# Tuning a minibinder against Geobacter phage protein D

The target is phage protein D from Geobacter.

Target sequence: MADETISLDYYAPRFRVEIDGETIPQDGIVSVEVDETLDAPAMVSLAFNETLDPRSQTFTWLDNPKLVPGAEVKVFLGYTGRAVPAPKPLFEGRLHTLTPAFQNSGVPSLMVQGYDHSHCLQKVKSHFSRTNARASDAASEIARLNGLDASGVEATATVHPSIRQGEDEVDLEFLRRLARDLGFEVFVRGKALMFRTPTDGETELLTFQWGRTLVSFTPRLSTSAQVSEVRVRGWNPATKERIEGKATAADLKGLAGGVSGAEQAGAGGEPVVRSIEDRPVFSREEADALARAELNRLNDGFITGTGETIGMPELRPGITVAIQGIGTRFSGRYYVKGVRHSLGDSGYRTTFEVRRNALGSL

Starting binder: GDDDDEDVKKAIKELIEILSDKKMTTTKAQEQIEDIFDKYNIDSKAAKKQVKKALDKFMKENDLSSLAIYYFIYIMNIAK

Predicted structure:
Amino acid sequence: MADETISLDYYAPRFRVEIDGETIPQDGIVSVEVDETLDAPAMVSLAFNETLDPRSQTFTWLDNPKLVPGAEVKVFLGYTGRAVPAPKPLFEGRLHTLTPAFQNSGVPSLMVQGYDHSHCLQKVKSHFSRTNARASDAASEIARLNGLDASGVEATATVHPSIRQGEDEVDLEFLRRLARDLGFEVFVRGKALMFRTPTDGETELLTFQWGRTLVSFTPRLSTSAQVSEVRVRGWNPATKERIEGKATAADLKGLAGGVSGAEQAGAGGEPVVRSIEDRPVFSREEADALARAELNRLNDGFITGTGETIGMPELRPGITVAIQGIGTRFSGRYYVKGVRHSLGDSGYRTTFEVRRNALGSL
Amino acid sequence: GDDDDEDVKKAIKELIEILSDKKMTTTKAQEQIEDIFDKYNIDSKAAKKQVKKALDKFMKENDLSSLAIYYFIYIMNIAK
Repeated sequence: MADETISLDYYAPRFRVEIDGETIPQDGIVSVEVDETLDAPAMVSLAFNETLDPRSQTFTWLDNPKLVPGAEVKVFLGYTGRAVPAPKPLFEGRLHTLTPAFQNSGVPSLMVQGYDHSHCLQKVKSHFSRTNARASDAASEIARLNGLDASGVEATATVHPSIRQGEDEVDLEFLRRLARDLGFEVFVRGKALMFRTPTDGETELLTFQWGRTLVSFTPRLSTSAQVSEVRVRGWNPATKERIEGKATAADLKGLAGGVSGAEQAGAGGEPVVRSIEDRPVFSREEADALARAELNRLNDGFITGTGETIGMPELRPGITVAIQGIGTRFSGRYYVKGVRHSLGDSGYRTTFEVRRNALGSL
Repeated sequence: GDDDDEDVKKAIKELIEILSDKKMTTTKAQEQIEDIFDKYNIDSKAAKKQVKKALDKFMKENDLSSLAIYYFIYIMNIAK
């Protein structure tokens, strides 16, 4: 038989789970899953097979006093040699959910789930309100109020007369609203709040080759939401002057090469324009930045993709990867939006979601 | 011939150097791996089997990074 598939199970994967700083027994864990995205808190899922001690009438895991909501959790996933320590944690956060299952037949089970340290941002309403402040000031203060360090907060230039969090707006929604106007991404790595320009177009950290290490990859190209230009028609509330800004393909962030979605949308000779109307802005520079952020957001939908590869702890959201051997149009550099690491009966696999703002020459 | 066996041994040595290198980007490593197979003409069933056997032994005898495992799987898929 010719083996037409990639062989991915050469070495035993290794994992380690720490709860409140203590390693729990590994032999009870059936599977480990870590789901990281740039759009939501990362999630961990730990599956256990249960055993009832007939003398004490207690379950090994369900009645374990360490497996409780609020406990800190770290998950280490990778491949280790005989003496090599586990890699750096892939996941850090807190446990939140216990889901036991008791079937009429078969072994009882327990699913334990947690979220990374950005989860508190989905619940806390800091009610930030400040005059003459920058968006980065708001991000840094919200980090501090949530016990996060602000080292990943990129300084912003515009001083706003007023920045106000809505009454029912949780901290994460507020940060994401500010980030949308800036073209920034918001996530937590460890205990650091990241509030920053995406690192699109940087040298790829990893390269995947179809026929070698790439199990599957399903790209999608669509021009349906693409525009060639964004225009901002706003006004300065202080001076009552109208201010216009715009962005075109020349204003796109770190192009991965080739023809962008914005260029493709404009290829018919007539501009395809997205307008943002009646926006308070305090300079043309601010209006241009808003236009640029919106154009980049739309262009991020030009090419998307999902794929699967060997389990690789290095594959995480917020990095650039290269995908090769899939033709001239789709081969190139992609920005990772989301990753799922799964270790279970089928070994260690990593699936990923990516985006790319351009394709190769047509 | 003896020259063919010598080429396979040289290829194995160079592949092991890549598996041991913690600073190389995956793009560079993949290019070098492909170049090694071309340079030493590793295309016969016997040569590929010899490479696989030697690298499998190396991987079992050494402490490994996830990148080394990635390169090893890459090599194994070339040598299918």

All structures and binding outcomes described here are computed predictions rather than measurements.

## Round 1: Q30N/K60L

Binder Gln30, in helix 2, rests on target Thr207 and hydrogen-bonds to its backbone, while Lys60, in helix 3, grazes target Tyr11. If the binder carried Q30N/K60L, would its predicted binding get stronger?

No, it would stay about the same, so the starting design is kept. Asn30 only brushes Thr207, and Leu60 makes no lasting contact. Gln30's hydrogen bond therefore seems dispensable.

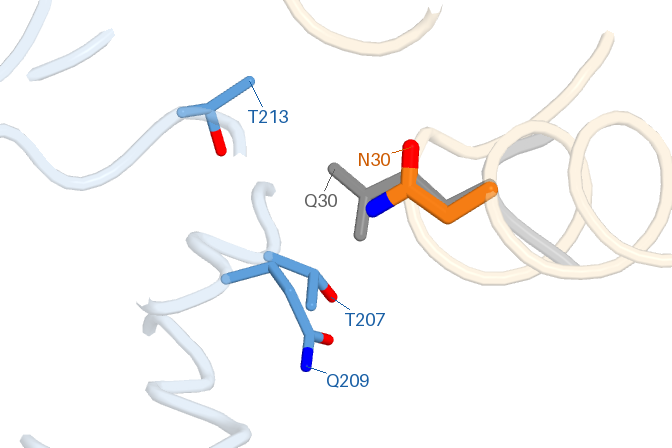
Q30N, with the old side chain gray, the new one orange, and target Thr207, Gln209 and Thr213 blue. Dashes in these pictures mark polar contacts in a single prediction; some don't hold up in repeat predictions, and the text doesn't count them.

## Round 2: I73T

Binder Ile73, in helix 4, lies against target Ile310. Is it true that I73T would leave predicted binding unaffected?

No, predicted binding rises, making this the best design so far. Thr73 keeps Ile310 and adds target Leu8 and Tyr10, while binder Asn77 gains a hydrogen bond to the backbone of target Ser7. The smaller side chain may let the target's N-terminal loop settle closer.

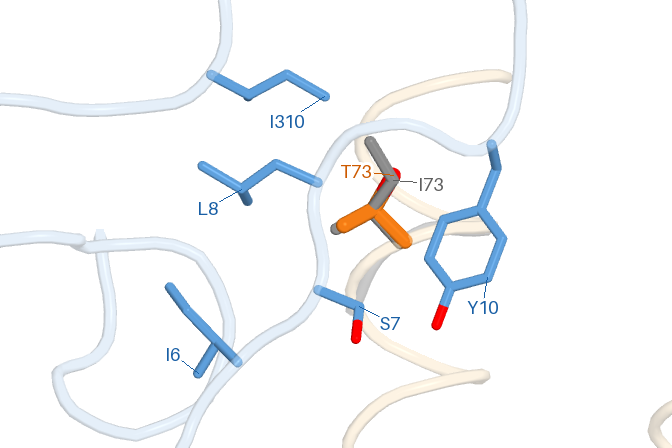
I73T with target Ser7, Leu8, Tyr10 and Ile310.

## Round 3: L67Y/T73I

In binder helix 4, Leu67 skims target Leu206, Met312 and Glu314, and Thr73 meets target Leu8, Tyr10 and Ile310. Is L67Y/T73I harmful or helpful?

Harmful, the prediction suggests, and the pair is dropped. The variant cannot be placed reliably on the target. Undoing the previous gain is a plausible cause, though the effect of Tyr67 cannot be separated out.

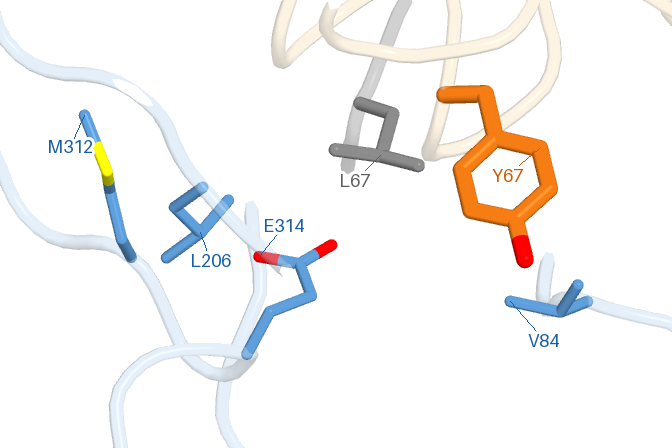
L67Y with target Leu206, Met312 and Glu314.

## Round 4: L67Y/I69V

Binder Leu67 again starts in light contact with target Leu206, Met312 and Glu314. Ile69, on the same helix, sits against target Tyr11 and Tyr79. Is the L67Y/I69V variant predicted to bind worse than the best design so far?

No, it is predicted to bind better, and both mutations are kept. Tyr67 packs against the residues that leucine only skimmed, while Val69 retains Tyr79. The larger ring probably fills spare room, although either mutation could supply the gain.

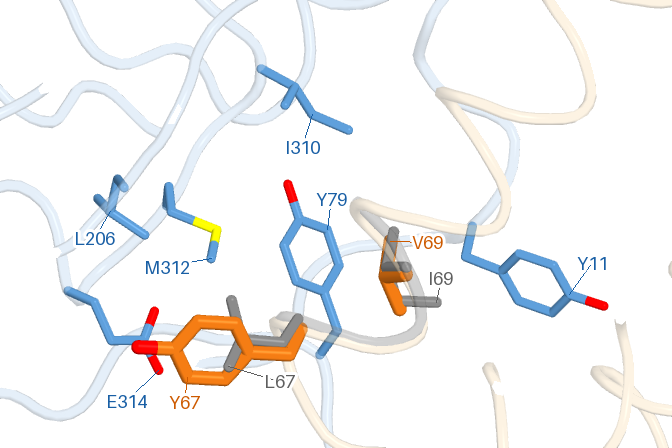
L67Y/I69V with target Tyr11, Tyr79, Leu206, Met312 and Glu314.

## Round 5: E34Q

Binder Glu34, in helix 2, forms a salt bridge with target Arg212. What verdict describes the predicted consequence of E34Q for binding?

Decline. It is a large one, so Glu34 stays. No dependable binding arrangement emerges. Glutamine has nearly the same shape but no charge, which suggests that negative charge near Arg212 matters.

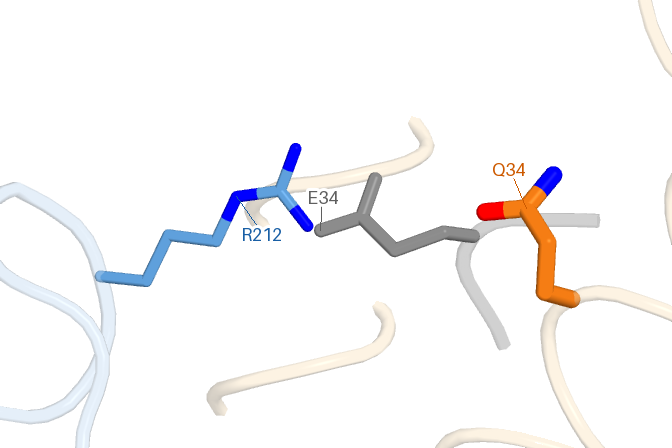
E34Q with target Arg212.

## Round 6: Y67M/T73K

Binder Tyr67 covers target Leu206, Met312 and Glu314, and Thr73 nestles among target Leu8, Tyr10 and Ile310. What does Y67M/T73K do to predicted affinity?

It lowers it sharply, and neither mutation is kept. The binder's placement becomes uncertain. Lysine may force a long, charged side chain into a largely nonpolar spot, and losing the tyrosine ring may also cost packing.

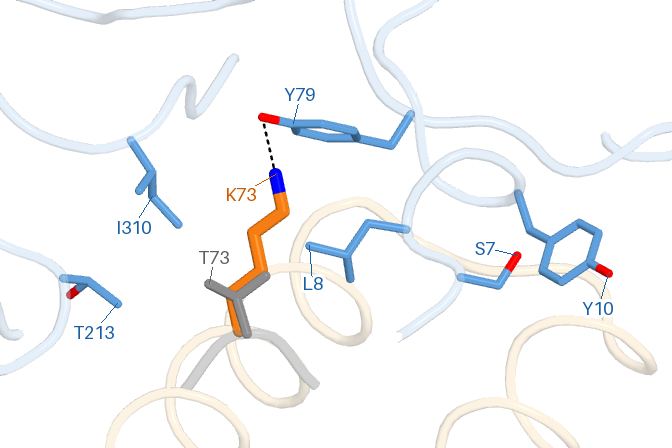
T73K with target Leu8, Tyr10 and Ile310.

## Round 7: Y70H

Binder Tyr70, in helix 4, packs among target Phe208, Thr213, Ile310 and Met312, and hydrogen-bonds to Thr213 and the Thr207 backbone. If the binder carried Y70H, would modelled binding get stronger?

No, it would weaken greatly, so Tyr70 remains. The prediction settles on no clear complex. Histidine, being smaller and more polar, probably cannot match tyrosine's combination of hydrophobic packing and hydrogen bonding.

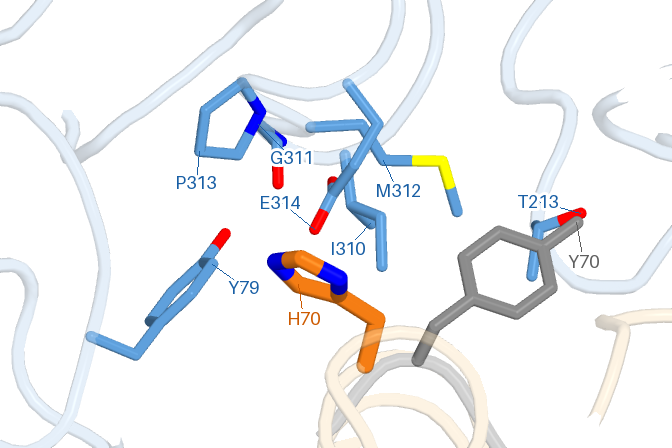
Y70H with target Thr213, Ile310 and Met312.

## Round 8: T26Y/Y67N

Binder Thr26, in helix 2, touches target Leu206 and hydrogen-bonds to the Thr207 backbone. Binder Tyr67 lies on target Leu206, Met312 and Glu314. Is it true that T26Y/Y67N would leave predicted binding unaffected?

No, predicted binding drops steeply, and the pair is discarded. No trustworthy pose is available to explain why. Tyr26 may crowd the target strand, Asn67 may leave its patch uncovered, or both.

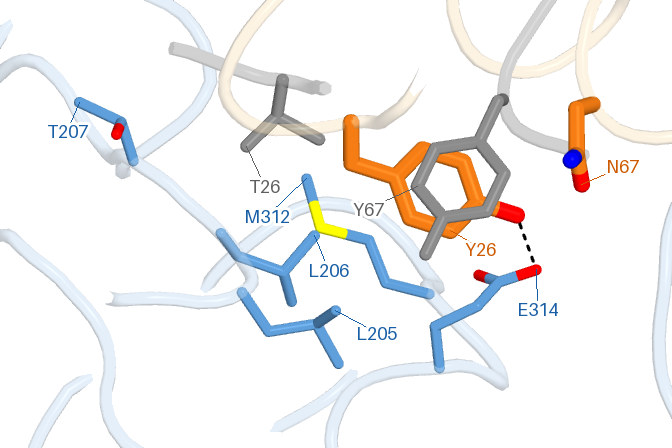
T26Y/Y67N with target Leu206, Thr207, Met312 and Glu314.

## Round 9: L64A/V69L

Binder Leu64, in the loop before helix 4, brushes target Tyr79 and Thr80, and binder Val69 leans on Tyr79. Is L64A/V69L harmful or helpful?

Harmful, by the prediction, so neither is adopted. Ala64 makes only glancing contacts, while Leu69 reaches target Tyr11, Tyr79 and Ile310. However, binder Ser66, Tyr67 and Tyr70 lose their packing against target Pro313, Met312 and Ile310, respectively. The bulkier leucine may gain contacts at its neighbors' expense.

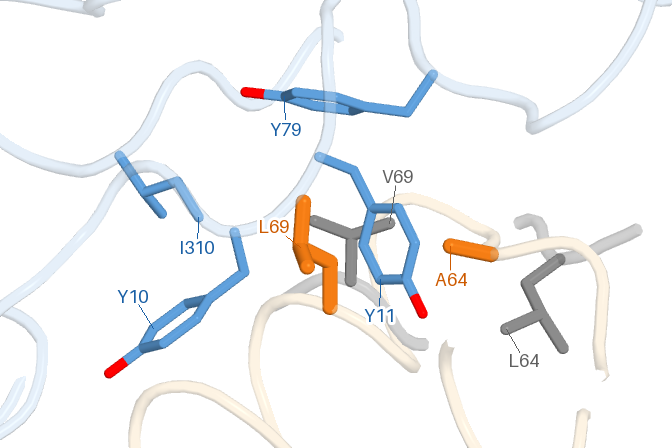
L64A/V69L with target Tyr11, Tyr79 and Ile310.

## Round 10: E61W/D63A

Target Arg82 is grazed by Glu61 of binder helix 3 and forms a salt bridge with Asp63 of the following loop. Is the E61W/D63A variant expected to bind worse than the best design so far?

Yes, it is, and it is set aside. Neither new residue holds a steady contact with the target. Removing two negative charges near Arg82 is the likely cost.

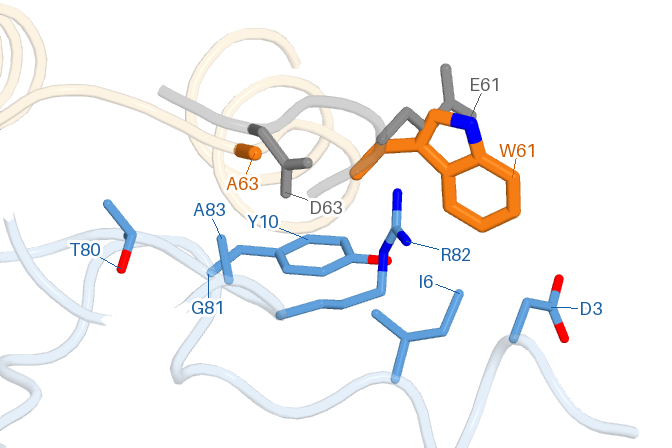
E61W/D63A with target Thr80, Gly81, Arg82 and Ala83.

## Round 11: V69D

Binder Val69 rests against target Tyr79. What is the computed consequence of V69D for binding?

Decline. The fall is severe, and Val69 is retained. The variant finds no convincing position on the target, probably because burying a charge beside an aromatic ring strips away water without offering a countercharge.

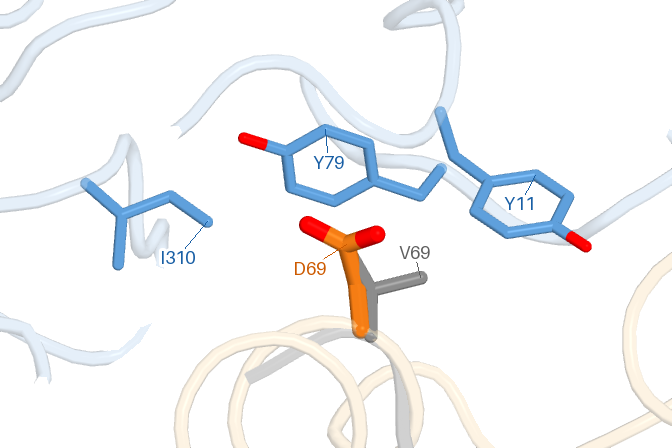
V69D laid onto the earlier design's pose, with target Tyr11, Tyr79 and Ile310.

## Round 12: F72W/Y74Q

In binder helix 4, Phe72 contacts target Tyr10 and Tyr11, while Tyr74 lies along target Gln209, Arg212 and Thr213. What does F72W/Y74Q do to modelled affinity?

It lowers it greatly, so both original rings stay. The modelled complex is too uncertain to read. Tryptophan may be too large for its site, or glutamine may lack the flat surface that Tyr74 supplies.

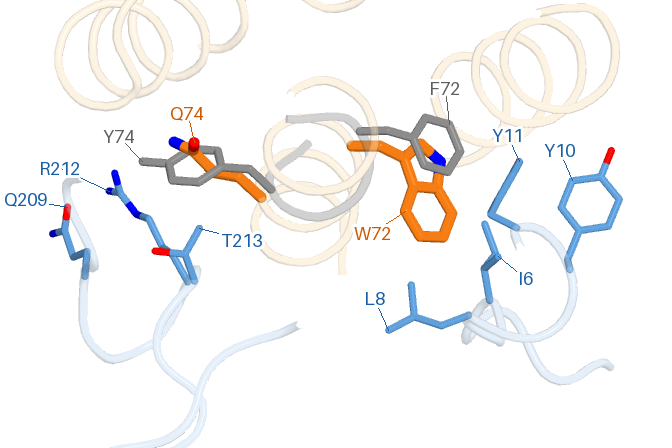
F72W/Y74Q with target Tyr10, Tyr11, Gln209, Arg212 and Thr213.

## Round 13: Q30N/E34D

Binder Gln30 touches and hydrogen-bonds to target Thr207, and Glu34 pairs with target Arg212. If the binder carried Q30N/E34D, would its predicted binding get stronger?

Yes, much stronger, and this becomes the best design so far. Yet Asn30 only grazes target Thr207 and Gln209, and Asp34 hardly reaches Arg212. Binder Thr26 also loses target Leu206, and Thr73 loses target Leu8 and Tyr10. These contacts do not explain the gain. Unlike Gln34, Asp34 preserves the negative charge, but neither mutation is tested alone.

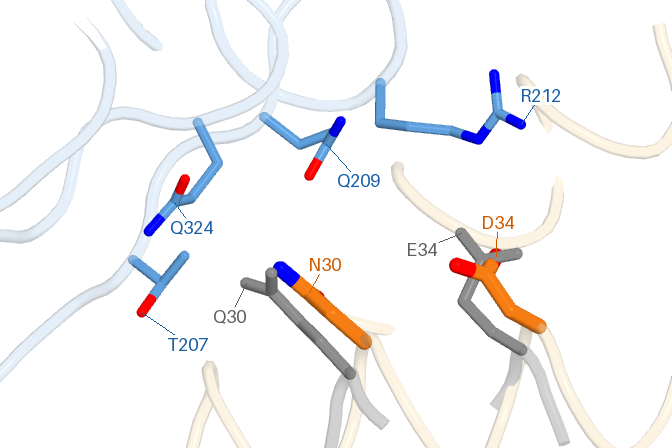
Q30N/E34D with target Thr207, Gln209 and Arg212.

## Round 14: D63W/Y70H

Binder Asp63 lies against target Arg82 in a salt bridge. Binder Tyr70 occupies the site around target Phe208, hydrogen-bonding to Thr207 and Thr213. Is it true that D63W/Y70H would leave predicted binding unaffected?

No, predicted binding falls heavily, and the pair is dropped. Trp63 trades Arg82 for target Val84. His70 keeps the packing and the backbone bond but loses the hydrogen bond to Thr213. Both lost polar interactions may contribute, and Y70H already fared badly alone.

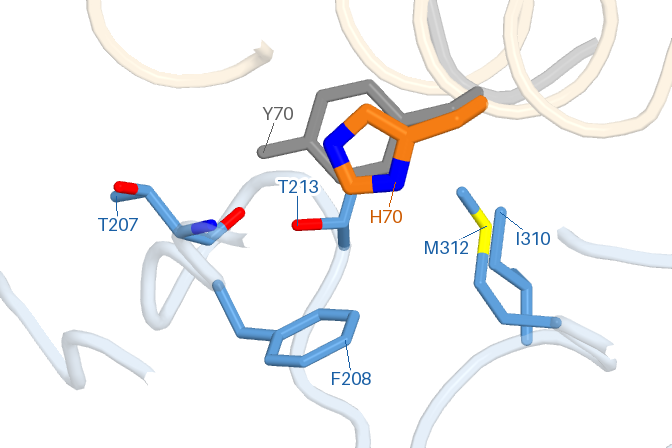
Y70H with target Thr207, Phe208, Thr213, Ile310 and Met312.

## Round 15: N30M/D63W

Binder Asn30 skims target Thr207 and Gln209, while Asp63 pairs with target Arg82. Is N30M/D63W harmful or helpful?

Very harmful, according to the prediction, so neither is kept. Met30 packs against Thr207 and Gln209, and Trp63 against target Thr80 and Gly81. Binder Thr26 and Thr73 regain target Leu206 and Tyr10, respectively. The added packing apparently cannot offset the lost salt bridge, though methionine may carry its own cost.

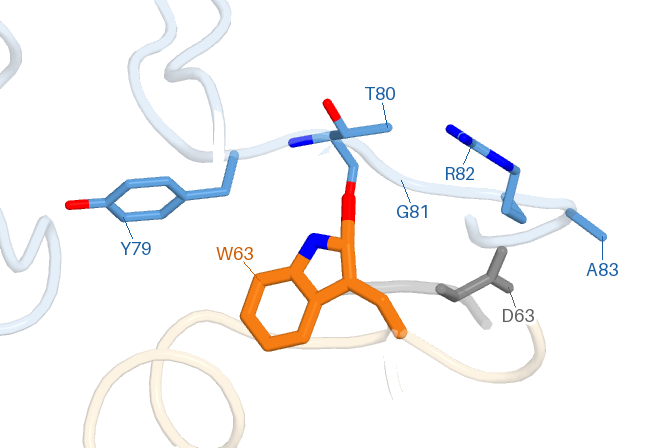
D63W with target Thr80, Gly81 and Arg82.

## Round 16: A46E/D63W

Binder Ala46, in helix 3, has no lasting contact with the target, whereas Asp63 holds target Arg82. Is the A46E/D63W variant predicted to bind worse than the best design so far?

Yes, it is, and it is not carried forward. Glu46 stays out of contact, Trp63 rests on target Gly81, and binder Lys60 gains a backbone hydrogen bond to target Tyr11. Every variant lacking Asp63 loses ground, which points to its salt bridge, although each carries a second mutation.

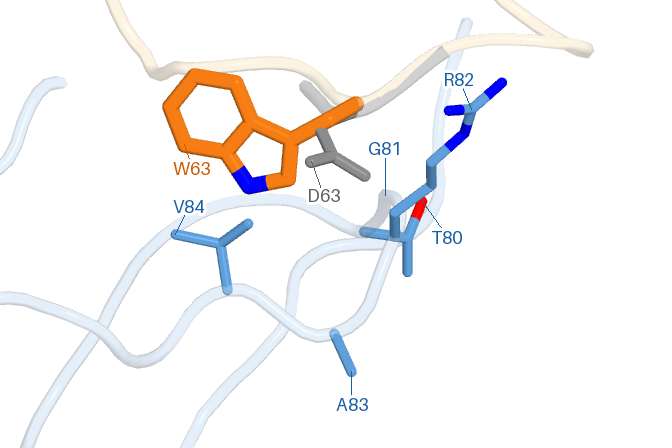
D63W with target Gly81, Arg82 and Val84.

## What the target wants

The best design overall comes from round 13. It carries Q30N/E34D/L67Y/I69V/I73T and is predicted to bind far better than the start, with a confidently modelled interface.

Final binder: GDDDDEDVKKAIKELIEILSDKKMTTTKANEQIDDIFDKYNIDSKAAKKQVKKALDKFMKENDLSSYAVYYFTYIMNIAK

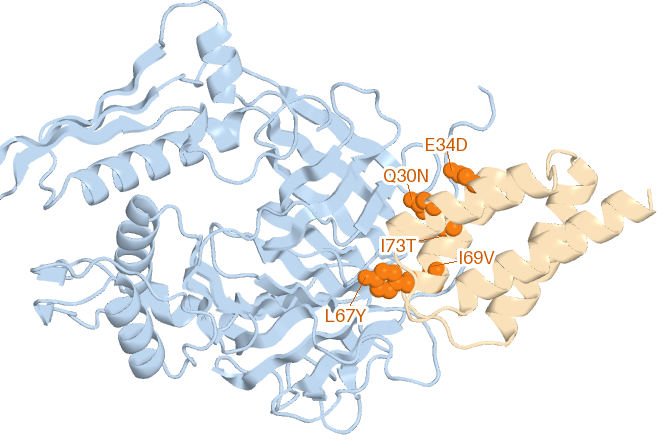
The final complex, with the target pale blue, the binder pale orange and the side chains that differ from the start as orange spheres.

The predictions favor an aromatic face on binder helix 4. Tyr70 has the clearest support, combining hydrophobic packing with hydrogen bonds to target Thr207 and Thr213. Around it, Tyr67 covers target Leu206 and Met312, Phe72 meets target Tyr10 and Tyr11, and Tyr74 lies along target Arg212, though these three positions are only tested in double mutants. Between the rings, small uncharged side chains fare best: valine at 69 and threonine at 73.

Outside that helix, the predictions favor acidic residues near the target's arginines, with binder Asp63 at Arg82 and Asp34, accompanied by the short Asn30, near Arg212. Binder Thr26 and Thr27 supply hydrogen bonds to target Thr207.

They argue against neutralizing position 34, charging position 69 or putting histidine at 70. Less directly, they disfavor replacing Asp63 and adding bulk at 26, 69, 72 or 73, even where a larger side chain would touch more of the target.